# Antibody Fv designs against RlpA

The target was the bacterial protein RlpA, a probable endolytic peptidoglycan transglycosylase.

Target sequence: MPQNQSAQQGASTKPEQPGTVLRGKASYYGDEFHGRKTANGEIYDRSKISAAHKTLPFGTIVRVRNLNNNKEIIVRINDRGPFVAGRVIDLSYAAARELDMLRDGVVDVEVTVLE

Starting Fv: VH: EVQLQQSGPELVQPGASVKISCKTSGYDFISFFMHWVKQSHGKSLEWIGGIYPVRGIISYKQSFKDKATLTVDKSSSTAYMELNSLTSEDSAVYYCATISWHYWGQGTLVTVSA VL: DILLTQSPAILSVSPGERVSFSCRASQSIGNVLHWFQQRINGSPRLLIEYATYSVSGIPSRFSGSGSGTDFTLTINSVESEDIADYYCQQYSNKVYTFGSGTKLEIK

Here is the predicted structure of the unmutated complex.
């Protein structure tokens, strides 16, 4: 599902500094989103590592740690959302598989801005 | 633990409507599509549609668009499917499924008499 | 709509044998192809997603392969608990469809 067009184009308020830690819940994209354009104009590909965040600039590199099992993945922000209280990031299918969270659906994460 | 508990079996008259519930627990209800699937006796599975509660997005297979209505109650984490204008062809077991097909309800048998 | 044809309709094997289930799509569907097991009186259970990825908690004897139009589910050494119906499922053009199913019997 495409994000809100107006929010996607002009809503980046400020980049977070490297080392900034964000906490919240992560979920992942289902089949229904494969092949759709992300907010930065790329095509969402479930086999690639990518993520959505409400406000981090597109291209931001973050480390996401699954707090249930301490697995980590480095992802690039290319989409907007999630727009749900408590959710900090939505992950591509491939990223969620690397974090071993597919059956959990939603997990608590720590997101560290790297660059 | 993720659980999807469906309402019990229904025996209904032709022309009536039925509303099947799928009460969920153990996961973030609004974050995943809830899918509905029909399985007629001796036949394969057939996708009816799905509802994405966080954004209220509903998709139907075209053949079910005038037959089924999908809704949710976010406060009780419950999904519903209403089937209208029932005929004998609607007699089947109906399933709900979520978290990218990882979890399924136990099924609800609907029998449309005569 | 994309048709998924599963063959054969019935497989009858002895315990310990290797068995393969075929699923053929009427047109190329990439790899959005999932496999389900349904035991008698049970709900479907996801085994393999995206043609080749085994779901966490599924026995290692199950594996999937294929792409495009031809897909295979394999049980390396069949056990009695594997008696069930097996279905493939695809997603394309905003529609899910299921295959016709293959029944596995143990002799």
């Amino acid at each position: 599902m495409p994000q809100n067009q107006s929010a996607q184009q002009g809503a980046s308020t400020k980049p977070e500094q490297p080392g900034t830690v964000l906490r919240g819940k992560a979920s992942y994209y289902g089949d229904e989103f494969h092949g759709r354009k992300t907010a930065n104009g790329e095509i969402y590909d479930r086999s690639k590592i990518s993520a959505a965040h409400k406000t981090l600039p597109f291209g931001t590199i973050v480390r996401v740690r699954n707090l249930n099992n301490n697995k980590e993945i480095i992802v690039r922000i290319n989409d907007r959302g999630p727009f749900v209280a408590g959710r900090v990031i939505d992950l591509s299918y491939a990223a969620a598989r690397e974090l071993d969270m597919l059956r959990d659906g939603v997990v608590d994460v720590e997101v560290t801005v790297l660059e | 633990e993720v659980q999807l508990q469906q309402s019990g079996p229904e025996l209904v008259q032709p022309g009536a409507s039925v509303k099947i519930s799928c009460k969920t627990s153990g996961y973030d209800f609004i974050s995943f599509f809830m899918h509905w699937v029909k399985q007629s006796h001796g036949k394969s599975l057939e996708w009816i549609g799905g509802i994405y509660p966080v954004r209220g997005i509903i998709s139907y297979k075209q053949s079910f668009k005038d037959k089924a209505t999908l809704t949710v109650d976010k406060s009780s984490s419950t999904a519903y499917m209403e089937l209208n204008s029932l005929t004998s062809e609607d007699s089947a077991v109906y399933y709900c499924a979520t978290i990218s097909w990882h979890y399924w309800g136990q099924g609800t048998l609907v029998t449309v008499s005569a | 709509d994309i048709l998924l044809t599963q063959s054969p309709a019935i497989l009858s094997v002895s315990p310990g044998e290797r068995v393969s289930f075929s699923c053929r799509a009427s047109q190329s569907i990439g790899n959005v192809l999932h496999w389900f097991q349904q035991r008698i009186n049970g709900s479907p259970r996801l085994l393999i997603e995206y043609a080749t990825y085994s779901v966490s908690g599924i026995p290692s004897r199950f594996s999937g392969s294929g792409s495009g139009t031809d897909f295979t589910l394999t049980i390396n050494s069949v056990e009695s608990e594997d008696i069930a119906d097996y279905y493939c499922q695809q997603y394309s053009n905003k529609v899910y469809t299921f295959g016709s199913g293959t029944k596995l019997e143990i002799k």

The site on RlpA included helical residues Asp31, Glu32, Phe33, Tyr93 and Arg97, strand residue Tyr28, and loop residues Arg46, Arg87 and Leu102 to Val106. All structures and binding effects here were predicted, and none were measured.

Binder residues and mutations carry VH or VL, and residues without a chain label are the target's. Numbering is sequential along each chain. Each design was made from the running best, initially the starting Fv, and compared with it.

1. With VL Y50R, predicted binding went down sharply. VL Tyr50, in CDR-L2, had hydrogen-bonded to Asp31 and rested against Arg46 and Tyr93. The mutant could not be placed reliably on the target. A positive charge so near Arg46 was a plausible cause.

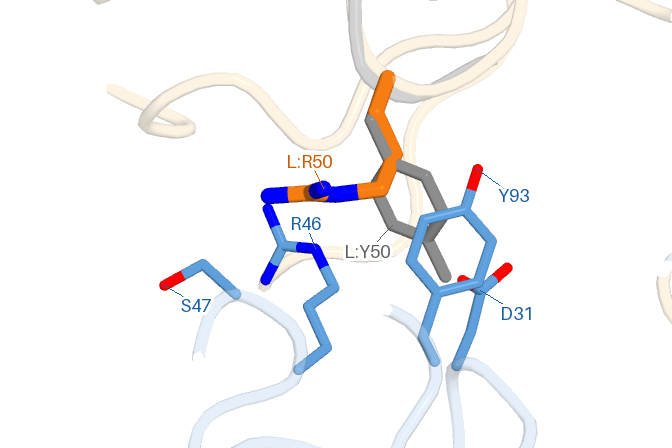
VL Y50R laid onto the earlier design's pose near Asp31, Arg46 and Tyr93, with the old side chain gray, the new one orange and target residues blue. These views use one predicted model apiece and draw its polar contacts as dashes; the text goes by what most predictions agree on, which may be fewer bonds.

2. With VL S56E, predicted affinity stayed put. The CDR-L2 serine had only grazed Arg103, and glutamate only grazed Arg103 and Asp100. The added charge formed no salt bridge, and the mutation was not kept.

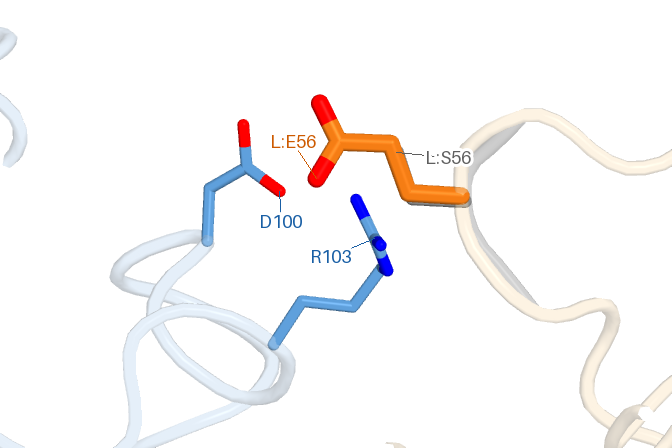
VL S56E with Asp100 and Arg103.

3. In the presence of VH D28M, modelled binding appeared unaffected. Methionine kept this CDR-H1 position's contact with Val106 and also reached Lys25, while VL Val32 lost contact with Arg46. The longer, nonpolar side chain brought no net benefit and was not kept.

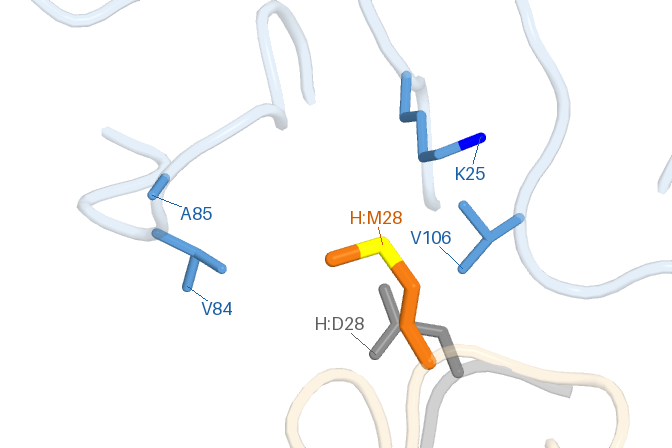
VH D28M with Lys25, Val84 and Val106.

4. Per the model, VH D28E + VL V32A probably left recognition of the target intact. The glutamate still lay against Val106 and added a salt bridge to Arg87, whereas the alanine in CDR-L1 gave up most of valine's contact with Arg46. VH Val54 also left Val84, and VL Tyr96 lost its hydrogen bond to Asp31. Gains and losses may have cancelled, and the starting Fv remained the running best.

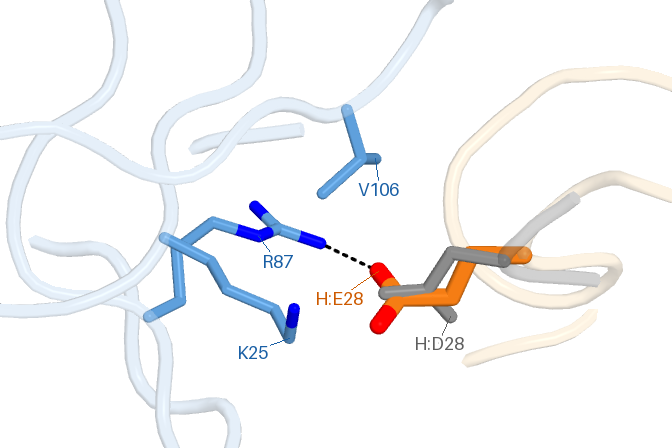
VH D28E with Lys25, Arg87 and Val106.

5. Once VH H35K was made, the binder was predicted to grip far more loosely than the running best. VH His35, in CDR-H1, had hydrogen-bonded to Glu32, and the mutant yielded no dependable complex. Lysine could in principle pair with glutamate, so the compact ring's shape and bonding geometry probably mattered more than charge.

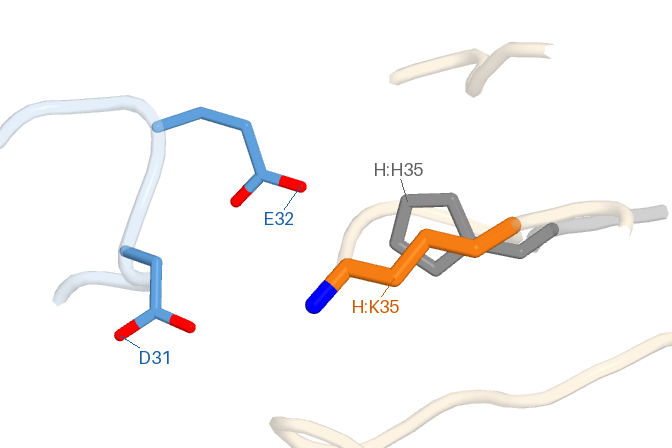
VH H35K with Asp31 and Glu32.

6. Given VH F33V + VL H34T, the model expected greatly diminished binding. VH Phe33, in CDR-H1, had rested against target Glu32 and Phe33, and VL His34, in CDR-L1, had hydrogen-bonded to Asp31. The shorter replacements may have fallen short of this helix, but no trustworthy binding arrangement emerged, and neither mutation could be blamed alone.

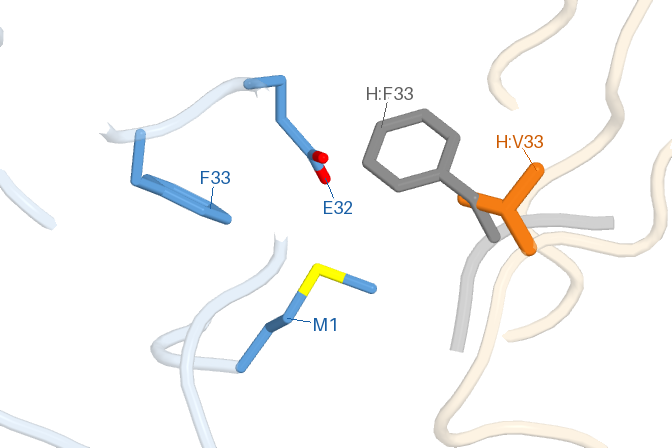
VH F33V with target Glu32 and Phe33.

7. With VL E49L, predicted binding went down steeply. This framework glutamate had lain against Tyr93 and hydrogen-bonded to it. The mutant's placement was uncertain, but leucine offers neither a hydrogen bond nor a negative charge, which probably suited this polar, arginine-rich region poorly.

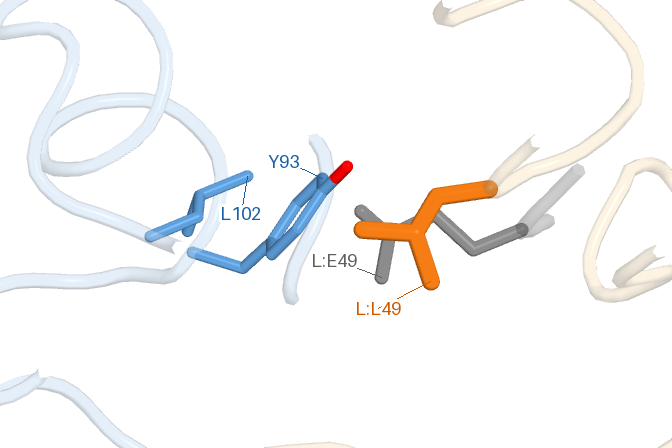
VL E49L with Tyr93 and Leu102.

8. With VH F33G alone, predicted affinity decreased greatly, and no reliable complex was found. Glycine removed the whole side chain that had covered target Glu32 and Phe33. The ring therefore seemed important in itself, although added backbone flexibility could have contributed.

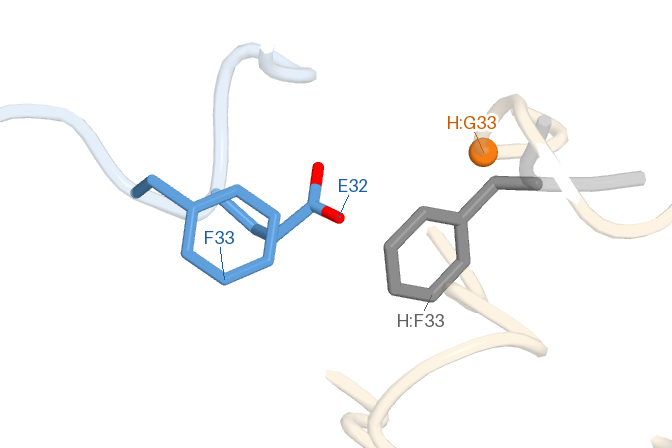
VH F33G with target Glu32 and Phe33.

9. In the presence of VL Y50L, modelled binding appeared greatly diminished, again without a dependable placement. Leucine kept some of the bulk that tyrosine had set against Asp31, Arg46 and Tyr93, but could not hydrogen-bond. Nonpolar bulk alone seemed insufficient among these polar neighbours.

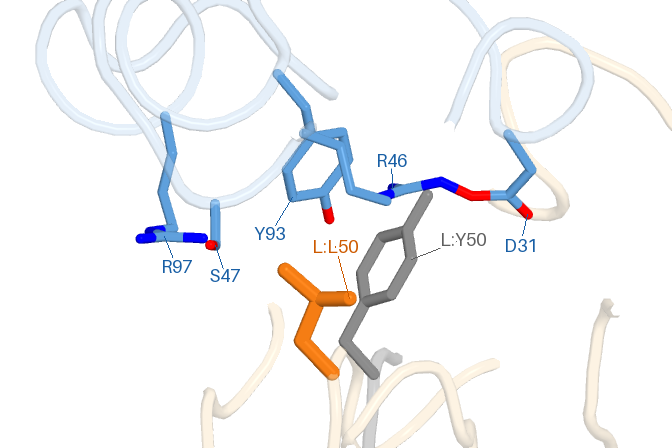
VL Y50L with Asp31, Arg46, Tyr93 and Arg97.

10. Per the model, VL V32I probably enhanced recognition of the target. Valine had touched Arg46, whereas isoleucine settled against target Asp31 and His34, perhaps because its extra carbon filled the space better. Elsewhere, an unfavourable approach of VL Lys94 to Arg36 disappeared, as did a hydrogen bond from VH Arg55 to Gln3. This design became the running best.

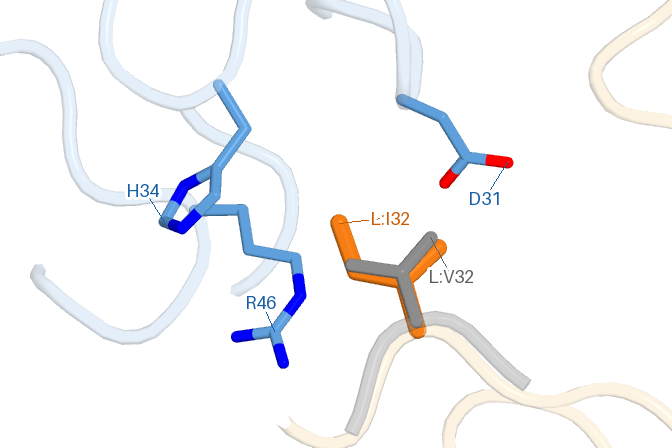
VL V32I with target Asp31, His34 and Arg46.

11. Once VH H102F was made, the binder was predicted to grip about as tightly as the running best. Either ring at this CDR-H3 position lay against Leu102 and Arg103, suggesting that histidine's polarity was dispensable. The VL Ser56 backbone gained a hydrogen bond to Arg103, but the design was not carried forward.

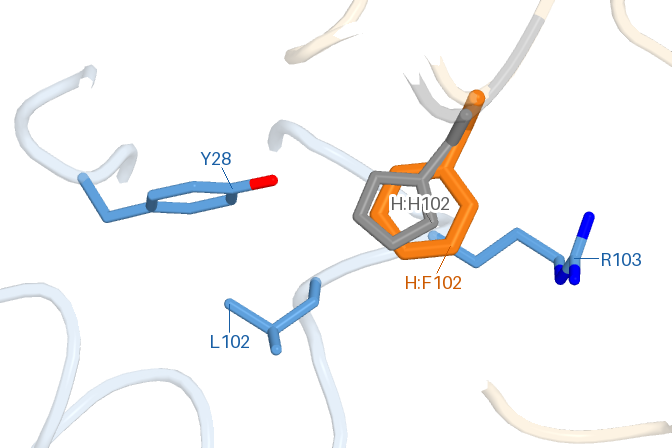
VH H102F with Tyr28, Leu102 and Arg103.

12. Given VL Y96M, the model expected much weaker binding. VL Tyr96, in CDR-L3, had pressed against Asp31 and Glu32 and hydrogen-bonded to both. Methionine merely brushed Glu32. The acidic pair apparently needed the hydroxyl and the rigid ring that positioned it.

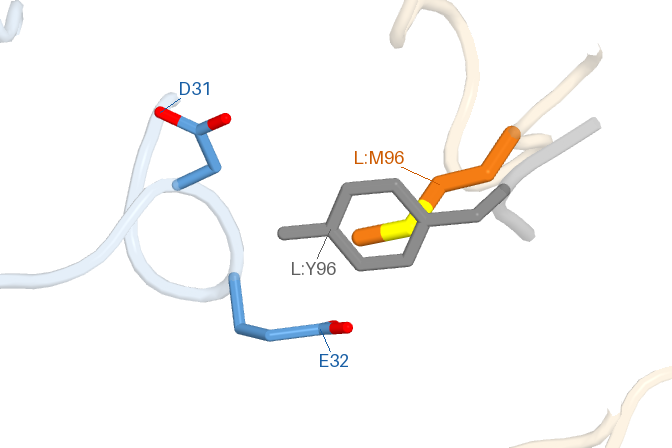
VL Y96M with Asp31 and Glu32.

13. With VL Y50Q, predicted binding went up. Glutamine gave up tyrosine's contacts with Asp31 and Tyr93, stayed against Arg46, and hydrogen-bonded to Arg46 and Arg97. Neighbouring VL Glu49 exchanged its hydrogen bond to Tyr93 for salt bridges to those arginines. VL Tyr91 gained a hydrogen bond to the Glu32 backbone, while VL Asn31 lost its bond to Arg46 and VH Ile30 drew away from Val84. A slimmer, neutral hydrogen-bond acceptor seemed to suit the arginines in a way that neither arginine nor leucine could. This became the running best.

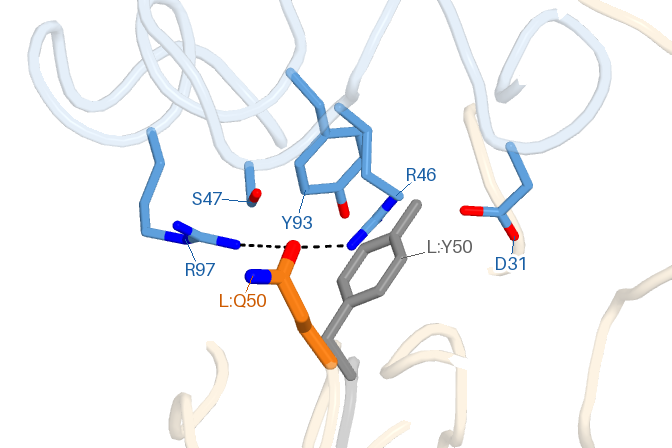
VL Y50Q with Asp31, Arg46, Tyr93 and Arg97.

14. With VH I30A + VH S100G, predicted affinity decreased. VH Ile30, in CDR-H1, had lightly touched Val84, and VH Ser100, in CDR-H3, had skimmed Tyr28, Gly30 and Tyr93. Neither replacement kept a lasting contact. VL Glu49 and VL Gln50 turned to Tyr93, losing the former's salt bridges and the latter's hydrogen bond to Arg97. Trimming light contacts may thus have shifted the wider interface, though the mutations' effects could not be separated.

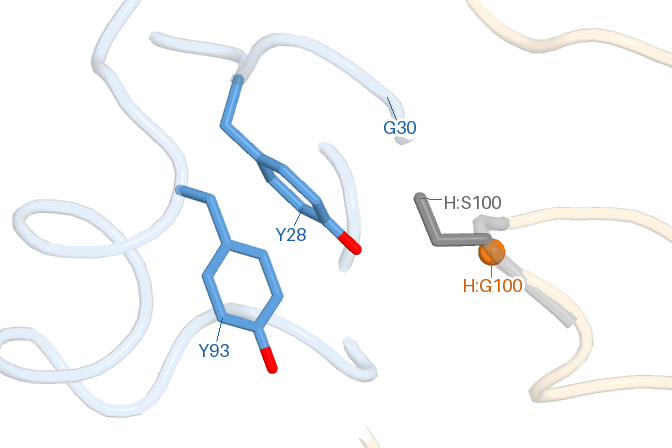
VH S100G with Tyr28, Gly30 and Tyr93.

15. In the presence of VH H102F + VL Q50T, modelled binding appeared enhanced. Phenylalanine kept histidine's contacts with Leu102 and Arg103, and threonine kept glutamine's hydrogen bonds to Arg46 and Arg97 while lying less closely against Arg46. VH Ser100 now met Tyr28 and hydrogen-bonded to it. VL Glu49 regained its bond to Tyr93 but lost its salt bridge to Arg46. The neutral result for VH H102F in design 11 hinted that threonine helped, but that test used a different background and threonine was never tried alone. Both mutations entered the running best.

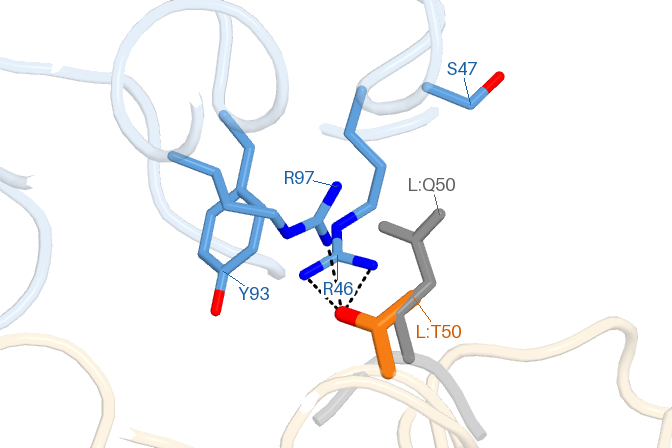
VL Q50T with Arg46, Tyr93 and Arg97.

16. Per the model, VL Y91D probably impaired recognition of the target severely. The CDR-L3 tyrosine had covered Asp31 and Glu32, whereas aspartate put a negative charge beside Asp31. VH His35 lost its hold on Glu32 and VH Phe33 parted from target Phe33, while VL Lys94 came up against Glu32. Repulsion, added to the loss of the ring, probably unsettled the contacts around this helix.

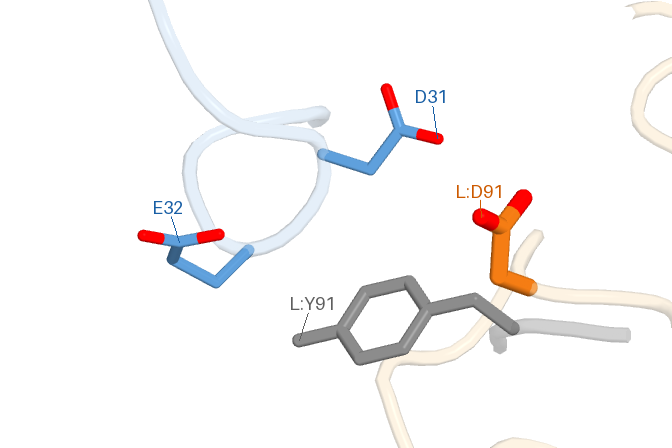
VL Y91D with Asp31 and Glu32.

17. Once VH D28F + VH S100Y were made, the binder was predicted to grip more loosely than the running best. VH Asp28 had by now formed a salt bridge to Arg87, which phenylalanine gave up while touching Lys25 and Val106. The tyrosine lost serine's hydrogen bond to Tyr28, but lay against Tyr28, Asp31 and Tyr93 and hydrogen-bonded to Asp31 and Arg46. VH His35 sat less snugly on Glu32. The lost bonds or crowding may have outweighed the new contacts, but the cause was not isolated.

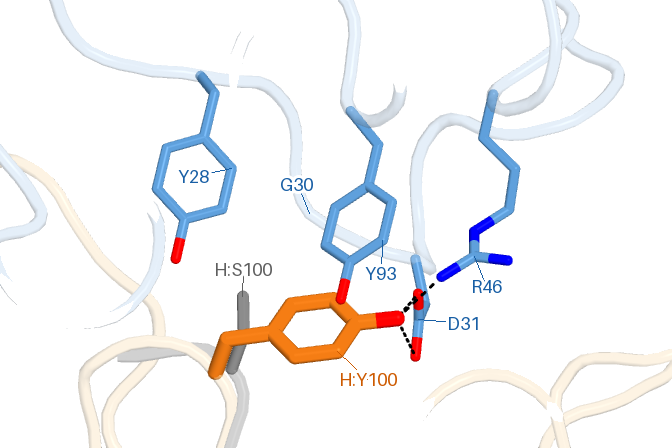
VH S100Y with Tyr28, Asp31, Arg46 and Tyr93.

18. Given VL Y91V, the model expected diminished binding. Valine kept tyrosine's contact with Asp31 but did not reach Glu32. VL Ile32 drew away from Asp31, VL Tyr96 lost its hydrogen bond to Asp31, and VL Ser56 lost one to Arg103. The drop was milder than with aspartate, suggesting that losing the ring was costly and a negative charge added to the cost.

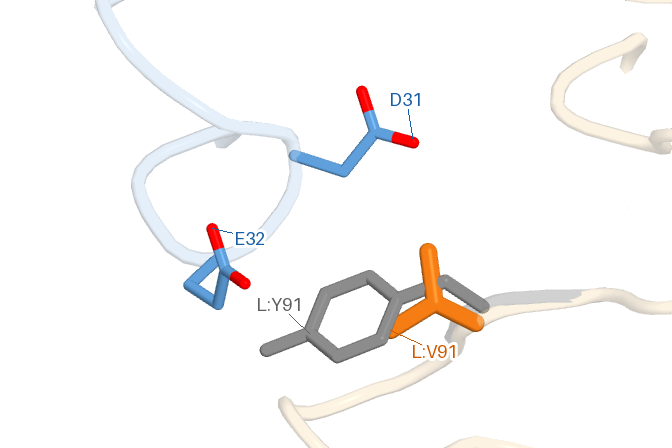
VL Y91V with Asp31 and Glu32.

The best overall was design 15, which differed from the start by VH H102F + VL V32I + VL Y50T. Its interface was modelled with confidence, and its predicted binding was far better than that of the starting Fv.

Final Fv: VH: EVQLQQSGPELVQPGASVKISCKTSGYDFISFFMHWVKQSHGKSLEWIGGIYPVRGIISYKQSFKDKATLTVDKSSSTAYMELNSLTSEDSAVYYCATISWFYWGQGTLVTVSA VL: DILLTQSPAILSVSPGERVSFSCRASQSIGNILHWFQQRINGSPRLLIETATYSVSGIPSRFSGSGSGTDFTLTINSVESEDIADYYCQQYSNKVYTFGSGTKLEIK

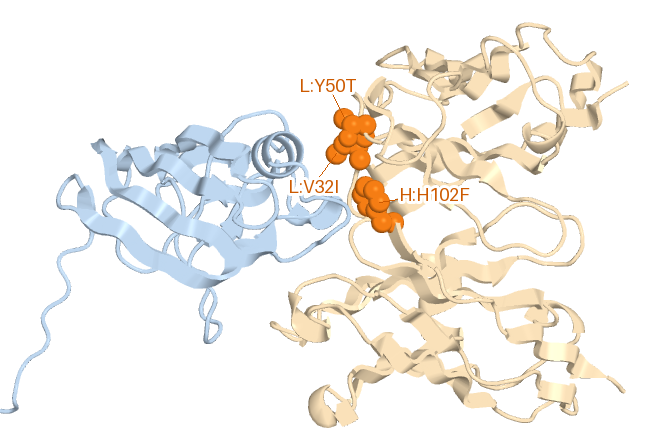
The whole final complex, with the target pale blue, the binder pale orange and the side chains that differ from the start as orange spheres.

Against the helix bearing Asp31, Glu32 and Phe33, the predictions favoured rings: VH Phe33 and VL Tyr91 for close contact, and VH His35 and VL Tyr96 for hydrogen bonds to the acids. VL His34 also bonded to Asp31, though it was never changed alone. Beside these, isoleucine was preferred to valine at VL 32.

Toward Arg46, Tyr93 and Arg97, the predictions favoured glutamate at VL 49 and a neutral, polar side chain smaller than tyrosine at VL 50, either glutamine or threonine. Histidine and phenylalanine both served at VH 102, and VH 28 and VL 56 tolerated their single mutations. Serine was the safest choice at VH 100, although its replacements were only tried alongside other mutations.

The changes to avoid, according to the predictions, were replacing the rings around the acidic helix, putting a negative charge at VL 91 or a positive one at VL 50, and placing leucine at VL 49 or VL 50, where the target appeared to need hydrogen-bonding partners.